# Minibinder substitutions against bacterial RecX

The binder covers a largely helical face of the bacterial regulatory protein RecX. This surface runs from a leucine-rich patch, past a short loop, to a pair of aromatic side chains with basic residues nearby. The starting design is a 63-residue helical minibinder.

Target sequence: MVRKPDGTPQGALRAALKFLGYCPRSEAEVQAKLKQLAFPQNIIETTLEKLRSLNLLNDETFARNWILGRVEGRGYGPLRVERELRQKGIAQAVIRQVMGETFGQGEGKEKARTLLERRFRGKDLGDRKVLHRAIAFLQRRGYRDSVIGEILSDSRKFFFE

Starting binder: MKKPKKDKEFTKEQRKQAMKLMKQLYKKFKSDPDAKELVKFVKPILRRFAKKTGDKEILKIIE

Computed backbone of the complex, before any changes:
Amino acid sequence: MVRKPDGTPQGALRAALKFLGYCPRSEAEVQAKLKQLAFPQNIIETTLEKLRSLNLLNDETFARNWILGRVEGRGYGPLRVERELRQKGIAQAVIRQVMGETFGQGEGKEKARTLLERRFRGKDLGDRKVLHRAIAFLQRRGYRDSVIGEILSDSRKFFFE
Amino acid sequence: MKKPKKDKEFTKEQRKQAMKLMKQLYKKFKSDPDAKELVKFVKPILRRFAKKTGDKEILKIIE
Repeated sequence: MVRKPDGTPQGALRAALKFLGYCPRSEAEVQAKLKQLAFPQNIIETTLEKLRSLNLLNDETFARNWILGRVEGRGYGPLRVERELRQKGIAQAVIRQVMGETFGQGEGKEKARTLLERRFRGKDLGDRKVLHRAIAFLQRRGYRDSVIGEILSDSRKFFFE
Repeated sequence: MKKPKKDKEFTKEQRKQAMKLMKQLYKKFKSDPDAKELVKFVKPILRRFAKKTGDKEILKIIE
């Protein structure tokens, strides 16, 4: 019988706090966890309200921390970070706000350039195979093709001049 | 050479920020008789985090 949820507000709070204790979670993730554990809808709603009031759920904060870790830690670009935040259930308005704060106009271009220089240092970007690998590398990290094109165009002009 | 651990979804600093809120909750409610449930659930979470990270301040708080 140890696997049955008790179905009470106390049980829902305990489960949510345990879930939050492993790592930061979006509100949608906590809601999904409580649904998975079969808590009634009214208890789920009450639990989410309590967690918000305690400032343990804040999707803006979650999204900012997510973006920071992905951009600074993994070099991800705007397309990938936006997709990941949608997968976490973050509302589109929140995603748009945080993306604007992080990438603005061209912040992603400079970060992509740095990644390219670090990963392909000593490699000949005039070589078609190297060029294709560089394009794929930046695409996988979620940079727009227009940004990739600008970076590689600038780099090829520098080398051939 | 040790094999590096798999990258985590969040950095240590970001996880520490989330745990800071649980510390604040514990401090605020540890003496409140109406909040015994909250304290009961938060304390083991803080203990586990403190042992994992070596954060002696947290251990002092929950004693």

All structures and outcomes here are computed by a prediction model, not measured. Each design is built on the best so far, called the baseline, and compared with it.

At the start, the binder's N-terminal loop lays Phe10 against target Cys23, Pro24, Phe62 and Trp66. Binder helices 1 and 2 cover target Leu13, Leu17, Leu20, Leu54 and Leu56.

## 1. F41W

The binder bearing F41W is predicted to engage the target less tightly than the baseline does. Phe41, in binder helix 2, rests against target Gln10, Leu13, Arg14 and Leu17. The model cannot place the variant with confidence, so its contacts are unknown. Tryptophan's larger double ring may be too bulky to lie along this target helix.

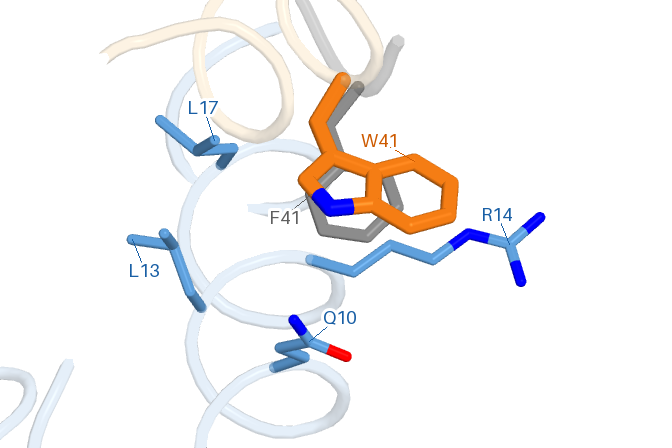
F41W beside target Gln10, Leu13, Arg14 and Leu17, with the old side chain gray, the new one orange and target residues blue. Throughout, dashed lines are the polar contacts of just the one model drawn; only those that persist from model to model count as bonds in the text.

## 2. M22W+F41Y

The binder with M22W+F41Y is expected to bind less avidly than the baseline. Met22, in binder helix 1, fits its flexible chain among target Leu17, Leu20 and Leu56. Tryptophan is bigger and stiffer, while tyrosine at 41 adds a hydroxyl to a mostly nonpolar contact. No reliable complex emerges, and either substitution could be responsible.

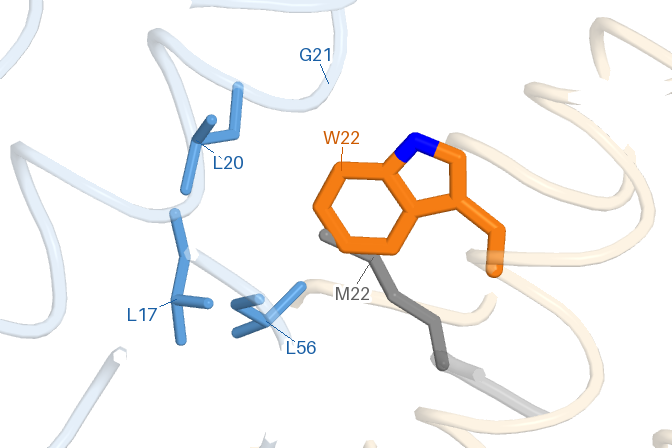
M22W with target Leu17, Leu20, Gly21 and Leu56.

## 3. M22V+K56E

Predicted affinity for the M22V+K56E variant falls sharply, and its placement is uncertain. Valine is shorter than binder Met22 and less suited to a helix, so it may fail to reach the target leucines. Binder Lys56, in helix 3, has no consistent target contact, but its charge reversal could still contribute.

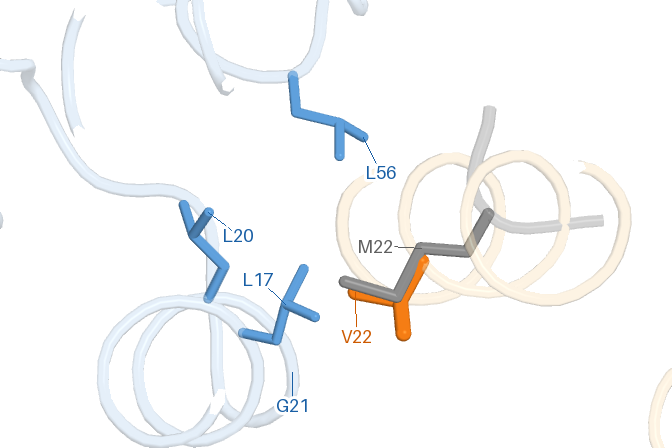
M22V with target Leu17, Leu20, Gly21 and Leu56.

## 4. K8R+A35D

The sequence containing K8R+A35D binds far more loosely in the model, with no dependable pose. Binder Lys8 hydrogen-bonds to target Arg74 through its backbone, which arginine could also do. Binder Ala35 lies in a loop and makes no lasting target contact. The contacts do not explain this loss.

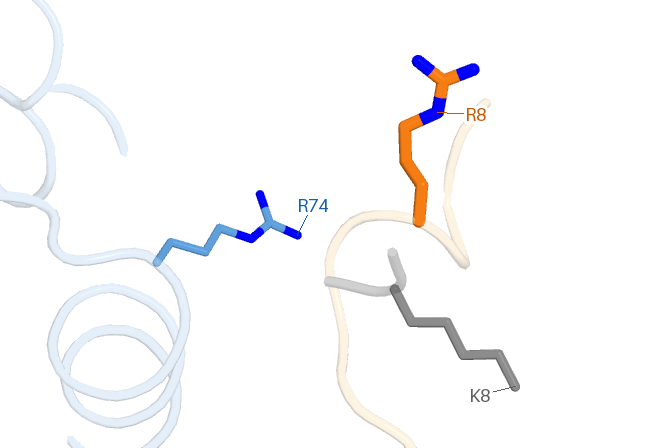
K8R next to target Arg74.

## 5. Q17M

In this binder, Q17M leaves predicted binding about the same. Gln17, in binder helix 1, only grazes target Thr61 and Asn65, whereas the less polar methionine settles against target Pro24 and Asn65. Meanwhile, binder Phe10 loses contact with target Pro24 and Phe62. The gain and loss may cancel, and the starting design remains the baseline.

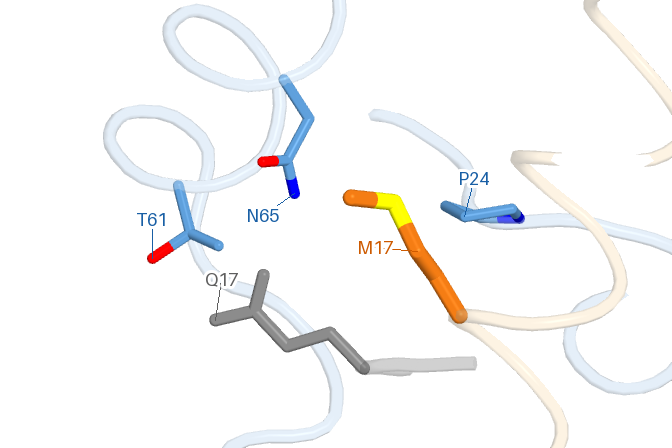
Q17M with target Pro24, Thr61 and Asn65.

## 6. Q14F

The prediction for Q14F is a much looser binder than the baseline. Gln14, in binder helix 1, hydrogen-bonds to the backbone of target Asn65. Phenylalanine cannot make that bond and puts a bulky ring near the target helix. The variant has no trustworthy pose, but this single substitution suggests that the site favors a slender polar side chain.

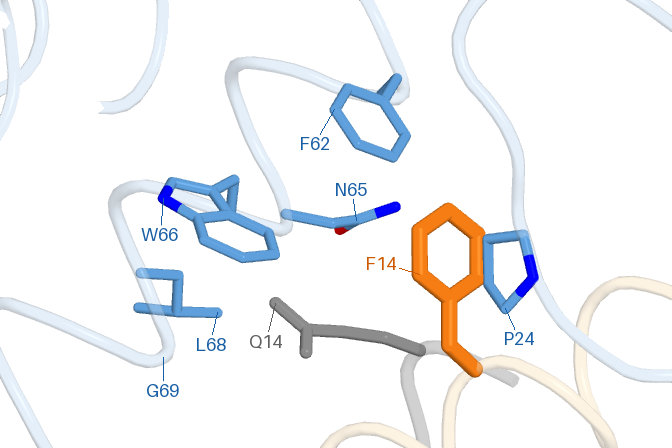
Q14F with target Pro24, Phe62, Asn65 and Trp66.

## 7. F10Y+R15K+E37P+L38Y

The binder bearing F10Y+R15K+E37P+L38Y is predicted to engage far less tightly than the baseline, and it does not dock convincingly. Binder Phe10 and Leu38, the latter resting on target Leu54, both gain size and polarity. Binder Arg15 only brushes target Tyr22 and Cys23. Proline removes binder Glu37's hydrogen bond to target Gln10 and may disturb helix 2. These effects cannot be separated.

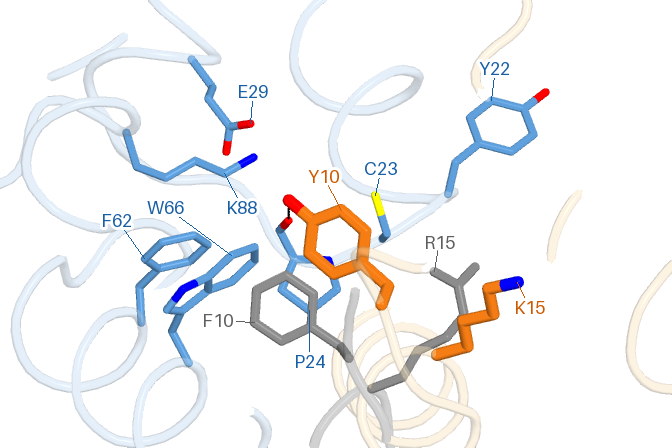
F10Y and R15K with target Tyr22, Cys23, Pro24, Phe62 and Trp66.

## 8. E9D+F10M+Q14V+F41H

The binder with E9D+F10M+Q14V+F41H is expected to bind much less avidly than the baseline. Binder Glu9 leans on target Trp66, forms a salt bridge with Lys88 and hydrogen-bonds to Arg70 through its backbone. The shorter aspartate may not reach the lysine. The binder also loses its ring at 10 and its hydrogen-bonding amide at 14, while 41 becomes more polar. With the pose unresolved, any of these could matter.

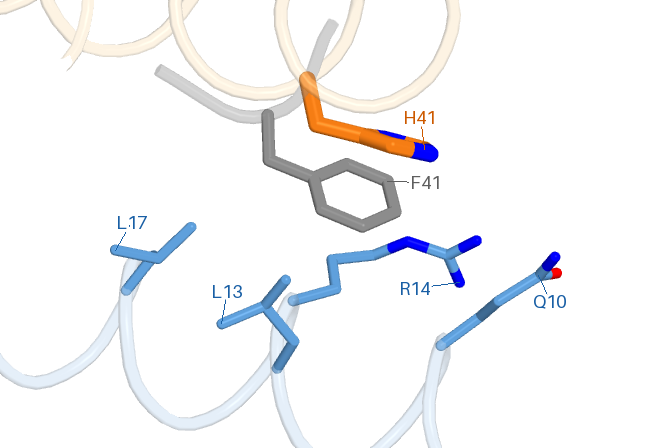
F41H, laid onto the earlier design's pose, with target Gln10, Leu13, Arg14 and Leu17.

## 9. E9N+T11I+E37A+I45E

Predicted affinity for the E9N+T11I+E37A+I45E variant drops steeply, leaving no credible complex. The binder gives up the charge that pairs with target Lys88 and the side chain that bonds to target Gln10. Binder Thr11 has no stable target contact to lose. Replacing binder Ile45 would put a carboxylate against nonpolar target Leu17, a plausible cost that is not tested alone.

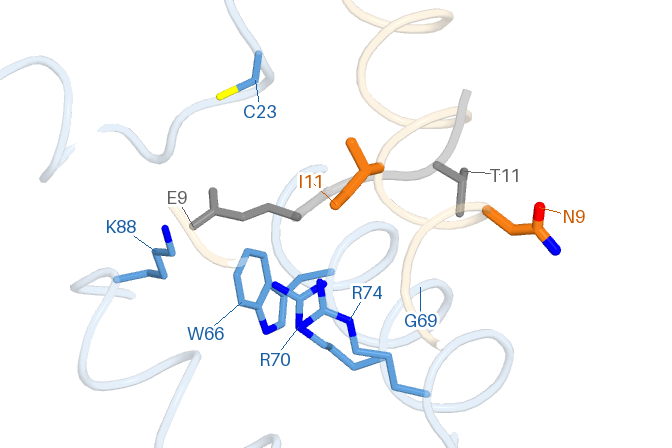
E9N and T11I, laid onto the earlier design's pose, with target Trp66, Arg70, Arg74 and Lys88.

## 10. F10K+F29R+E37Y+L38A

The sequence containing F10K+F29R+E37Y+L38A binds about as tightly as the baseline in the model. Binder Lys10 and Arg29 keep no regular target contact, giving up the packing of two phenylalanines, including Phe29's on target Leu54. Binder Ala38 only skims target Leu17 and Leu54, and the salt bridge from Glu9 to target Lys88 disappears.

However, the pose shifts: binder Tyr37 lies against target Leu13, and binder Asp34 against target Leu54. This rearrangement may offset the losses. The starting design is still the baseline.

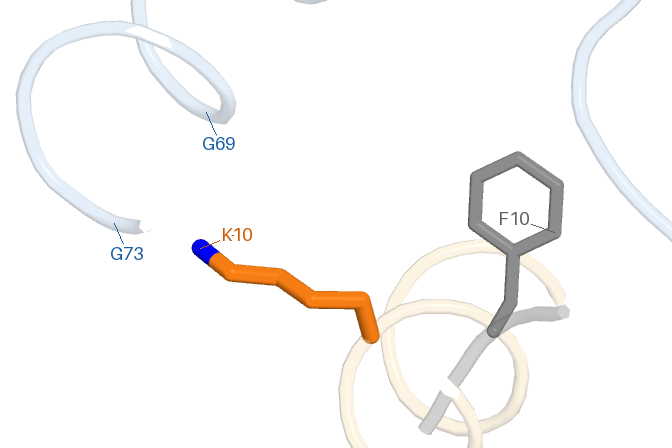
F10K near target Gly69 and Gly73, with the old binder laid onto the new pose.

## 11. F10L+L21Y+M22L+L38W

In this binder, F10L+L21Y+M22L+L38W greatly reduces predicted binding, and no clear pose is found. Binder position 10 loses its aromatic ring, and 22 becomes branched. Large rings replace binder Leu21, which lightly touches target Asn55 and Leu56, and binder Leu38, beside target Leu54. All four remain largely hydrophobic, so a poor match of shape is a reasonable guess.

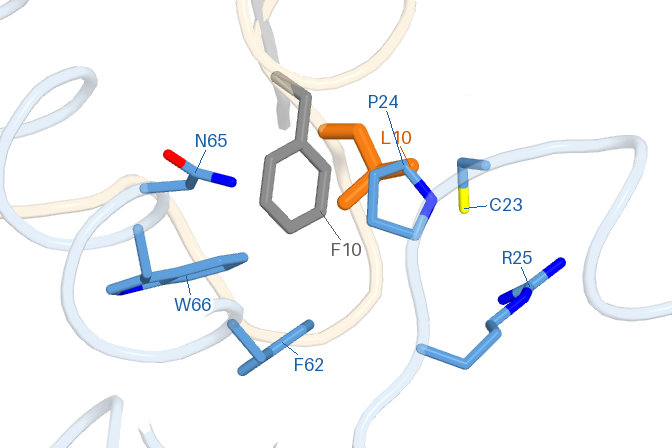
F10L, laid onto the earlier design's pose, with target Cys23, Pro24, Phe62 and Trp66.

## 12. R15Q+I45L

The prediction for R15Q+I45L is a tighter binder than the baseline. Binder Ile45 contacts target Leu17, while Leu45 also reaches target Lys18. Leucine branches farther from the backbone and suits a helix well, which may improve the fit. Binder Gln15 only brushes target Gly21 and Tyr22, but it removes a positive charge facing a target rich in basic residues.

Either change could supply the gain. It comes even though binder Glu9 loses its salt bridge to target Lys88 and binder Phe10 leaves target Pro24 and Phe62. Both substitutions enter the baseline.

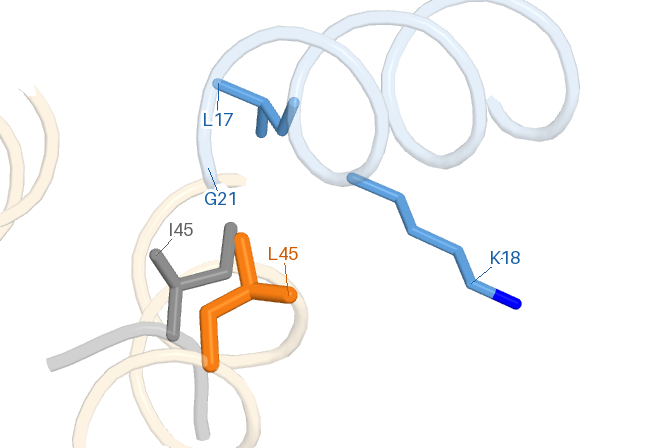
I45L with target Leu17, Lys18 and Gly21.

## 13. Q15L

The binder bearing Q15L is predicted to engage far less tightly than the new baseline, with no well-defined pose. Binder Gln15 has only glancing contact with target Gly21 and Tyr22, too little to explain so large an effect. This edge of the interface may prefer a polar side chain to a branched, oily one.

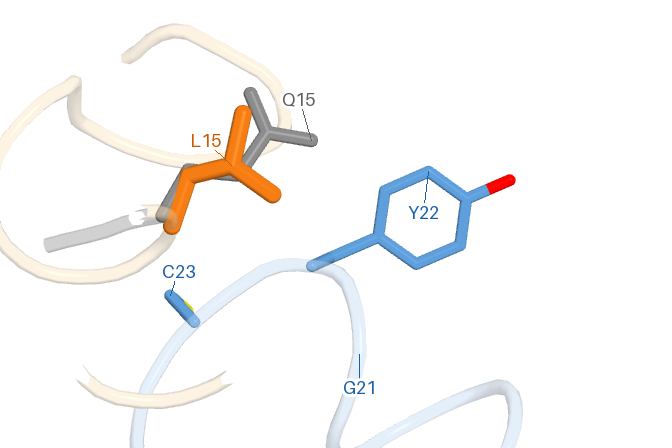
Q15L, laid onto the earlier design's pose, with target Gly21, Tyr22 and Cys23.

## 14. L25A+E37S+L38T+R48I

The binder with L25A+E37S+L38T+R48I is expected to bind far less avidly than the baseline. Binder Leu25 and Leu38 both cover target Leu54, and Leu38 now also meets target Leu17. Shrinking both probably leaves this patch poorly covered. Binder Glu37, against target Gln10, and Arg48, just touching target Tyr22, change too, and the uncertain pose cannot settle which change matters.

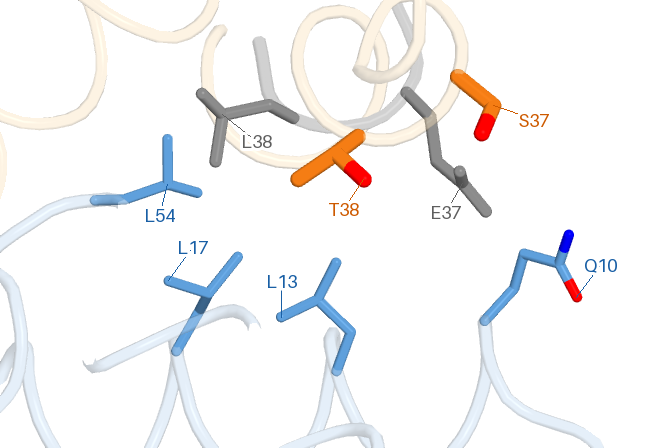
L38T and E37S with target Gln10, Leu13, Leu17 and Leu54.

## 15. A18S+L38E

Predicted affinity for the A18S+L38E variant goes down a long way, and the model finds no firm placement. Ala18, in binder helix 1, sits against target Gly21 and Cys23, where a hydroxyl may lack room or a partner. Glutamate at binder 38 would bring a charge up to target Leu17 and Leu54. Burying either polar group could be costly.

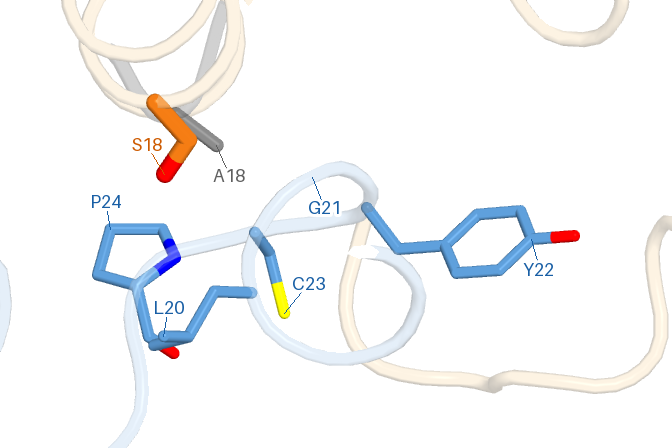
A18S with target Leu20, Gly21, Cys23 and Pro24.

## 16. E9L+E37A+F41K+L45Y

The sequence containing E9L+E37A+F41K+L45Y binds much more loosely in the model, without a reliable pose. Binder Glu9 has no persistent target contact in this baseline, and Glu37 rests on target Gln10. Lysine at binder 41 would replace a ring with a positive charge near target Arg14, while tyrosine at 45 may crowd target Leu17 and Lys18. These last two are likely suspects, though neither is isolated.

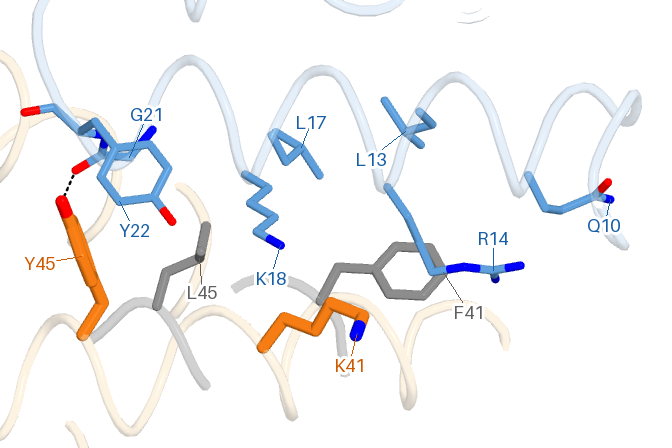
F41K and L45Y with target Leu13, Arg14, Leu17 and Lys18.

## 17. F10W

In this binder, F10W boosts predicted binding. In the baseline, binder Phe10 packs only against target Cys23. Tryptophan spans target Cys23, Pro24, Phe62, Asn65 and Trp66, suggesting that its broader ring fills this site better.

The pose shifts, and the binder loop regains its backbone hydrogen bonds from Lys8 to target Arg74 and from Glu9 to target Arg70. Glu9 also returns to target Trp66. These gains appear to outweigh binder Ala18 leaving target Cys23 and binder Phe29 leaving target Leu54. F10W joins the baseline.

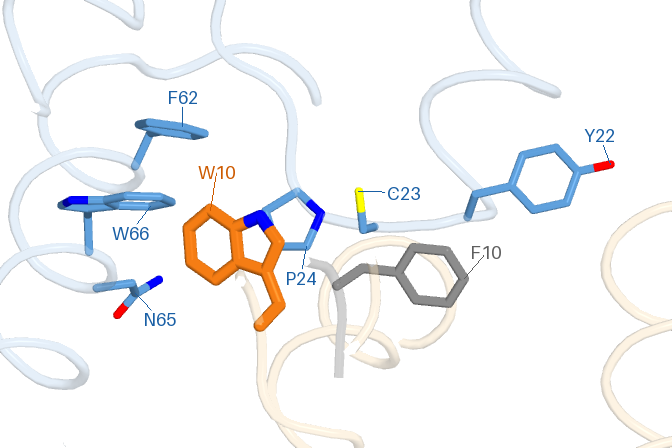
F10W with target Cys23, Pro24, Phe62, Asn65 and Trp66.

## 18. Q15G+L45M

The prediction for Q15G+L45M is a far looser binder than the baseline, with its position in doubt. Glycine removes binder Gln15's light contact with target Gly21 through Pro24 and may destabilize helix 1. Methionine stays nonpolar but may fit target Leu17 and Lys18 less snugly than binder Leu45. Their separate effects are unknown.

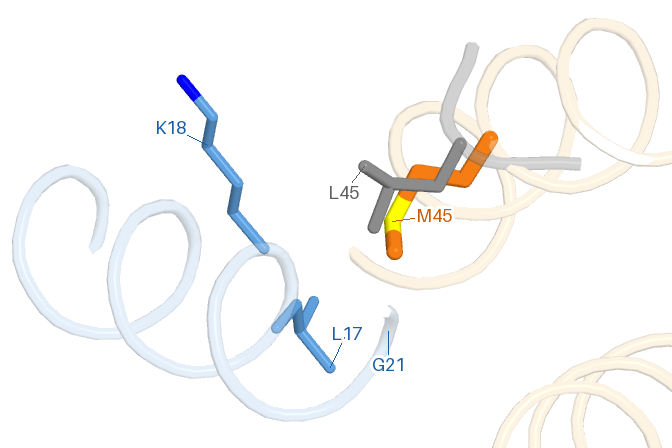
L45M with target Leu17, Lys18 and Gly21.

## 19. Q17Y+A18G+K28Q+F49L

The binder bearing Q17Y+A18G+K28Q+F49L is predicted to engage more tightly than the baseline. Binder Tyr17 trades glutamine's hydrogen bond to target Asn65 for packing against target Pro24 and Thr61. Binder Leu49 reaches target Gly21 and Tyr22, where Phe49 had no sustained contact. Position 18 touches the target only lightly before and after, and position 28 has no steady contact in either form.

Binder Met19 exchanges packing on target Gly21 for a backbone-to-backbone hydrogen bond, perhaps because Gly18 allows a closer approach. Binder Phe29 returns to target Leu54, and binder Lys52 meets target Tyr22. Binder Met22 loses target Leu20, and binder Glu37 loses its hydrogen bond to target Gln10. No one substitution can be credited, and all four are kept.

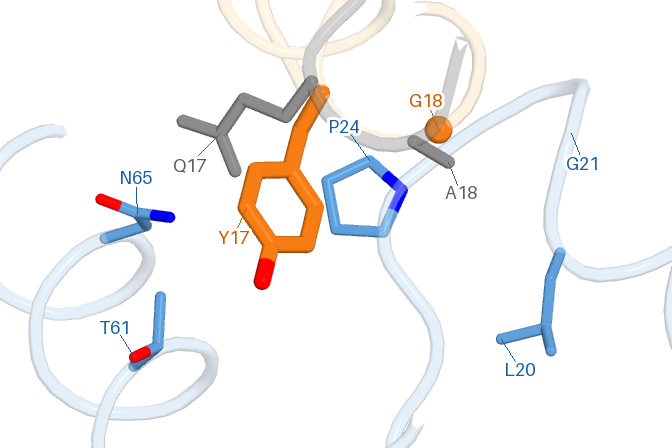
Q17Y and A18G with target Leu20, Gly21, Pro24, Thr61 and Asn65.

## Final design

The best design overall is design 19, which carries F10W+R15Q+Q17Y+A18G+K28Q+I45L+F49L. It is predicted to bind far better than the starting design, with a confidently modelled interface.

Final binder: MKKPKKDKEWTKEQQKYGMKLMKQLYKQFKSDPDAKELVKFVKPLLRRLAKKTGDKEILKIIE

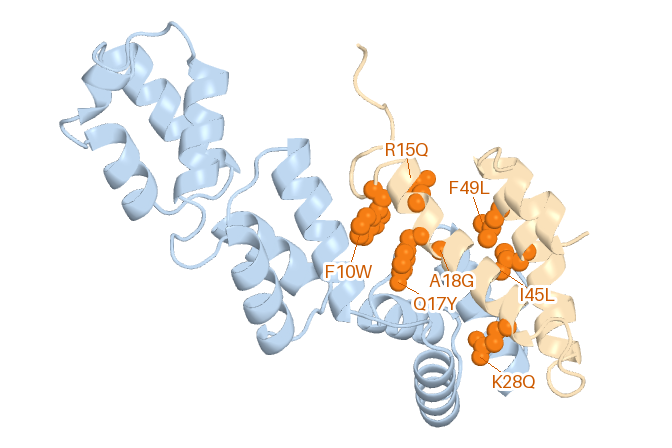
The final complex, with the target pale blue, the binder pale orange and side chains that differ from the start as orange spheres.

## What this target wants

The predictions favor a broad aromatic side chain at binder position 10, spread over target Cys23, Pro24, Phe62, Asn65 and Trp66. Tryptophan here is the only gain traced to one substitution, although a shifted pose tolerates lysine alongside other changes. Nearby, the model favors glutamine at binder 14, bonded to the backbone of target Asn65, and polar glutamine over leucine at 15. The binder loop's backbone at 8 and 9 pairs with target Arg74 and Arg70.

The target's leucine patch is best served by fitted nonpolar side chains: binder Met22, Phe41 and Leu45 on target Leu17, and binder Leu21, Leu25 and Phe29 across target Leu54 and Leu56. Binder Tyr17, Gly18 and Leu49 are supported as a group around target Gly21 to Pro24. Binder Glu9 and Glu37 form salt bridges with target Lys88 and Arg14, though Glu9 also lies near the like-charged target Glu29, and neither bridge is shown to be essential.

The predictions argue most directly against Phe14, Leu15 and Trp41 in the binder. Evidence from combined substitutions also counsels against replacing binder Met22, shrinking Leu25 and Leu38 together, or placing charges against target Leu17.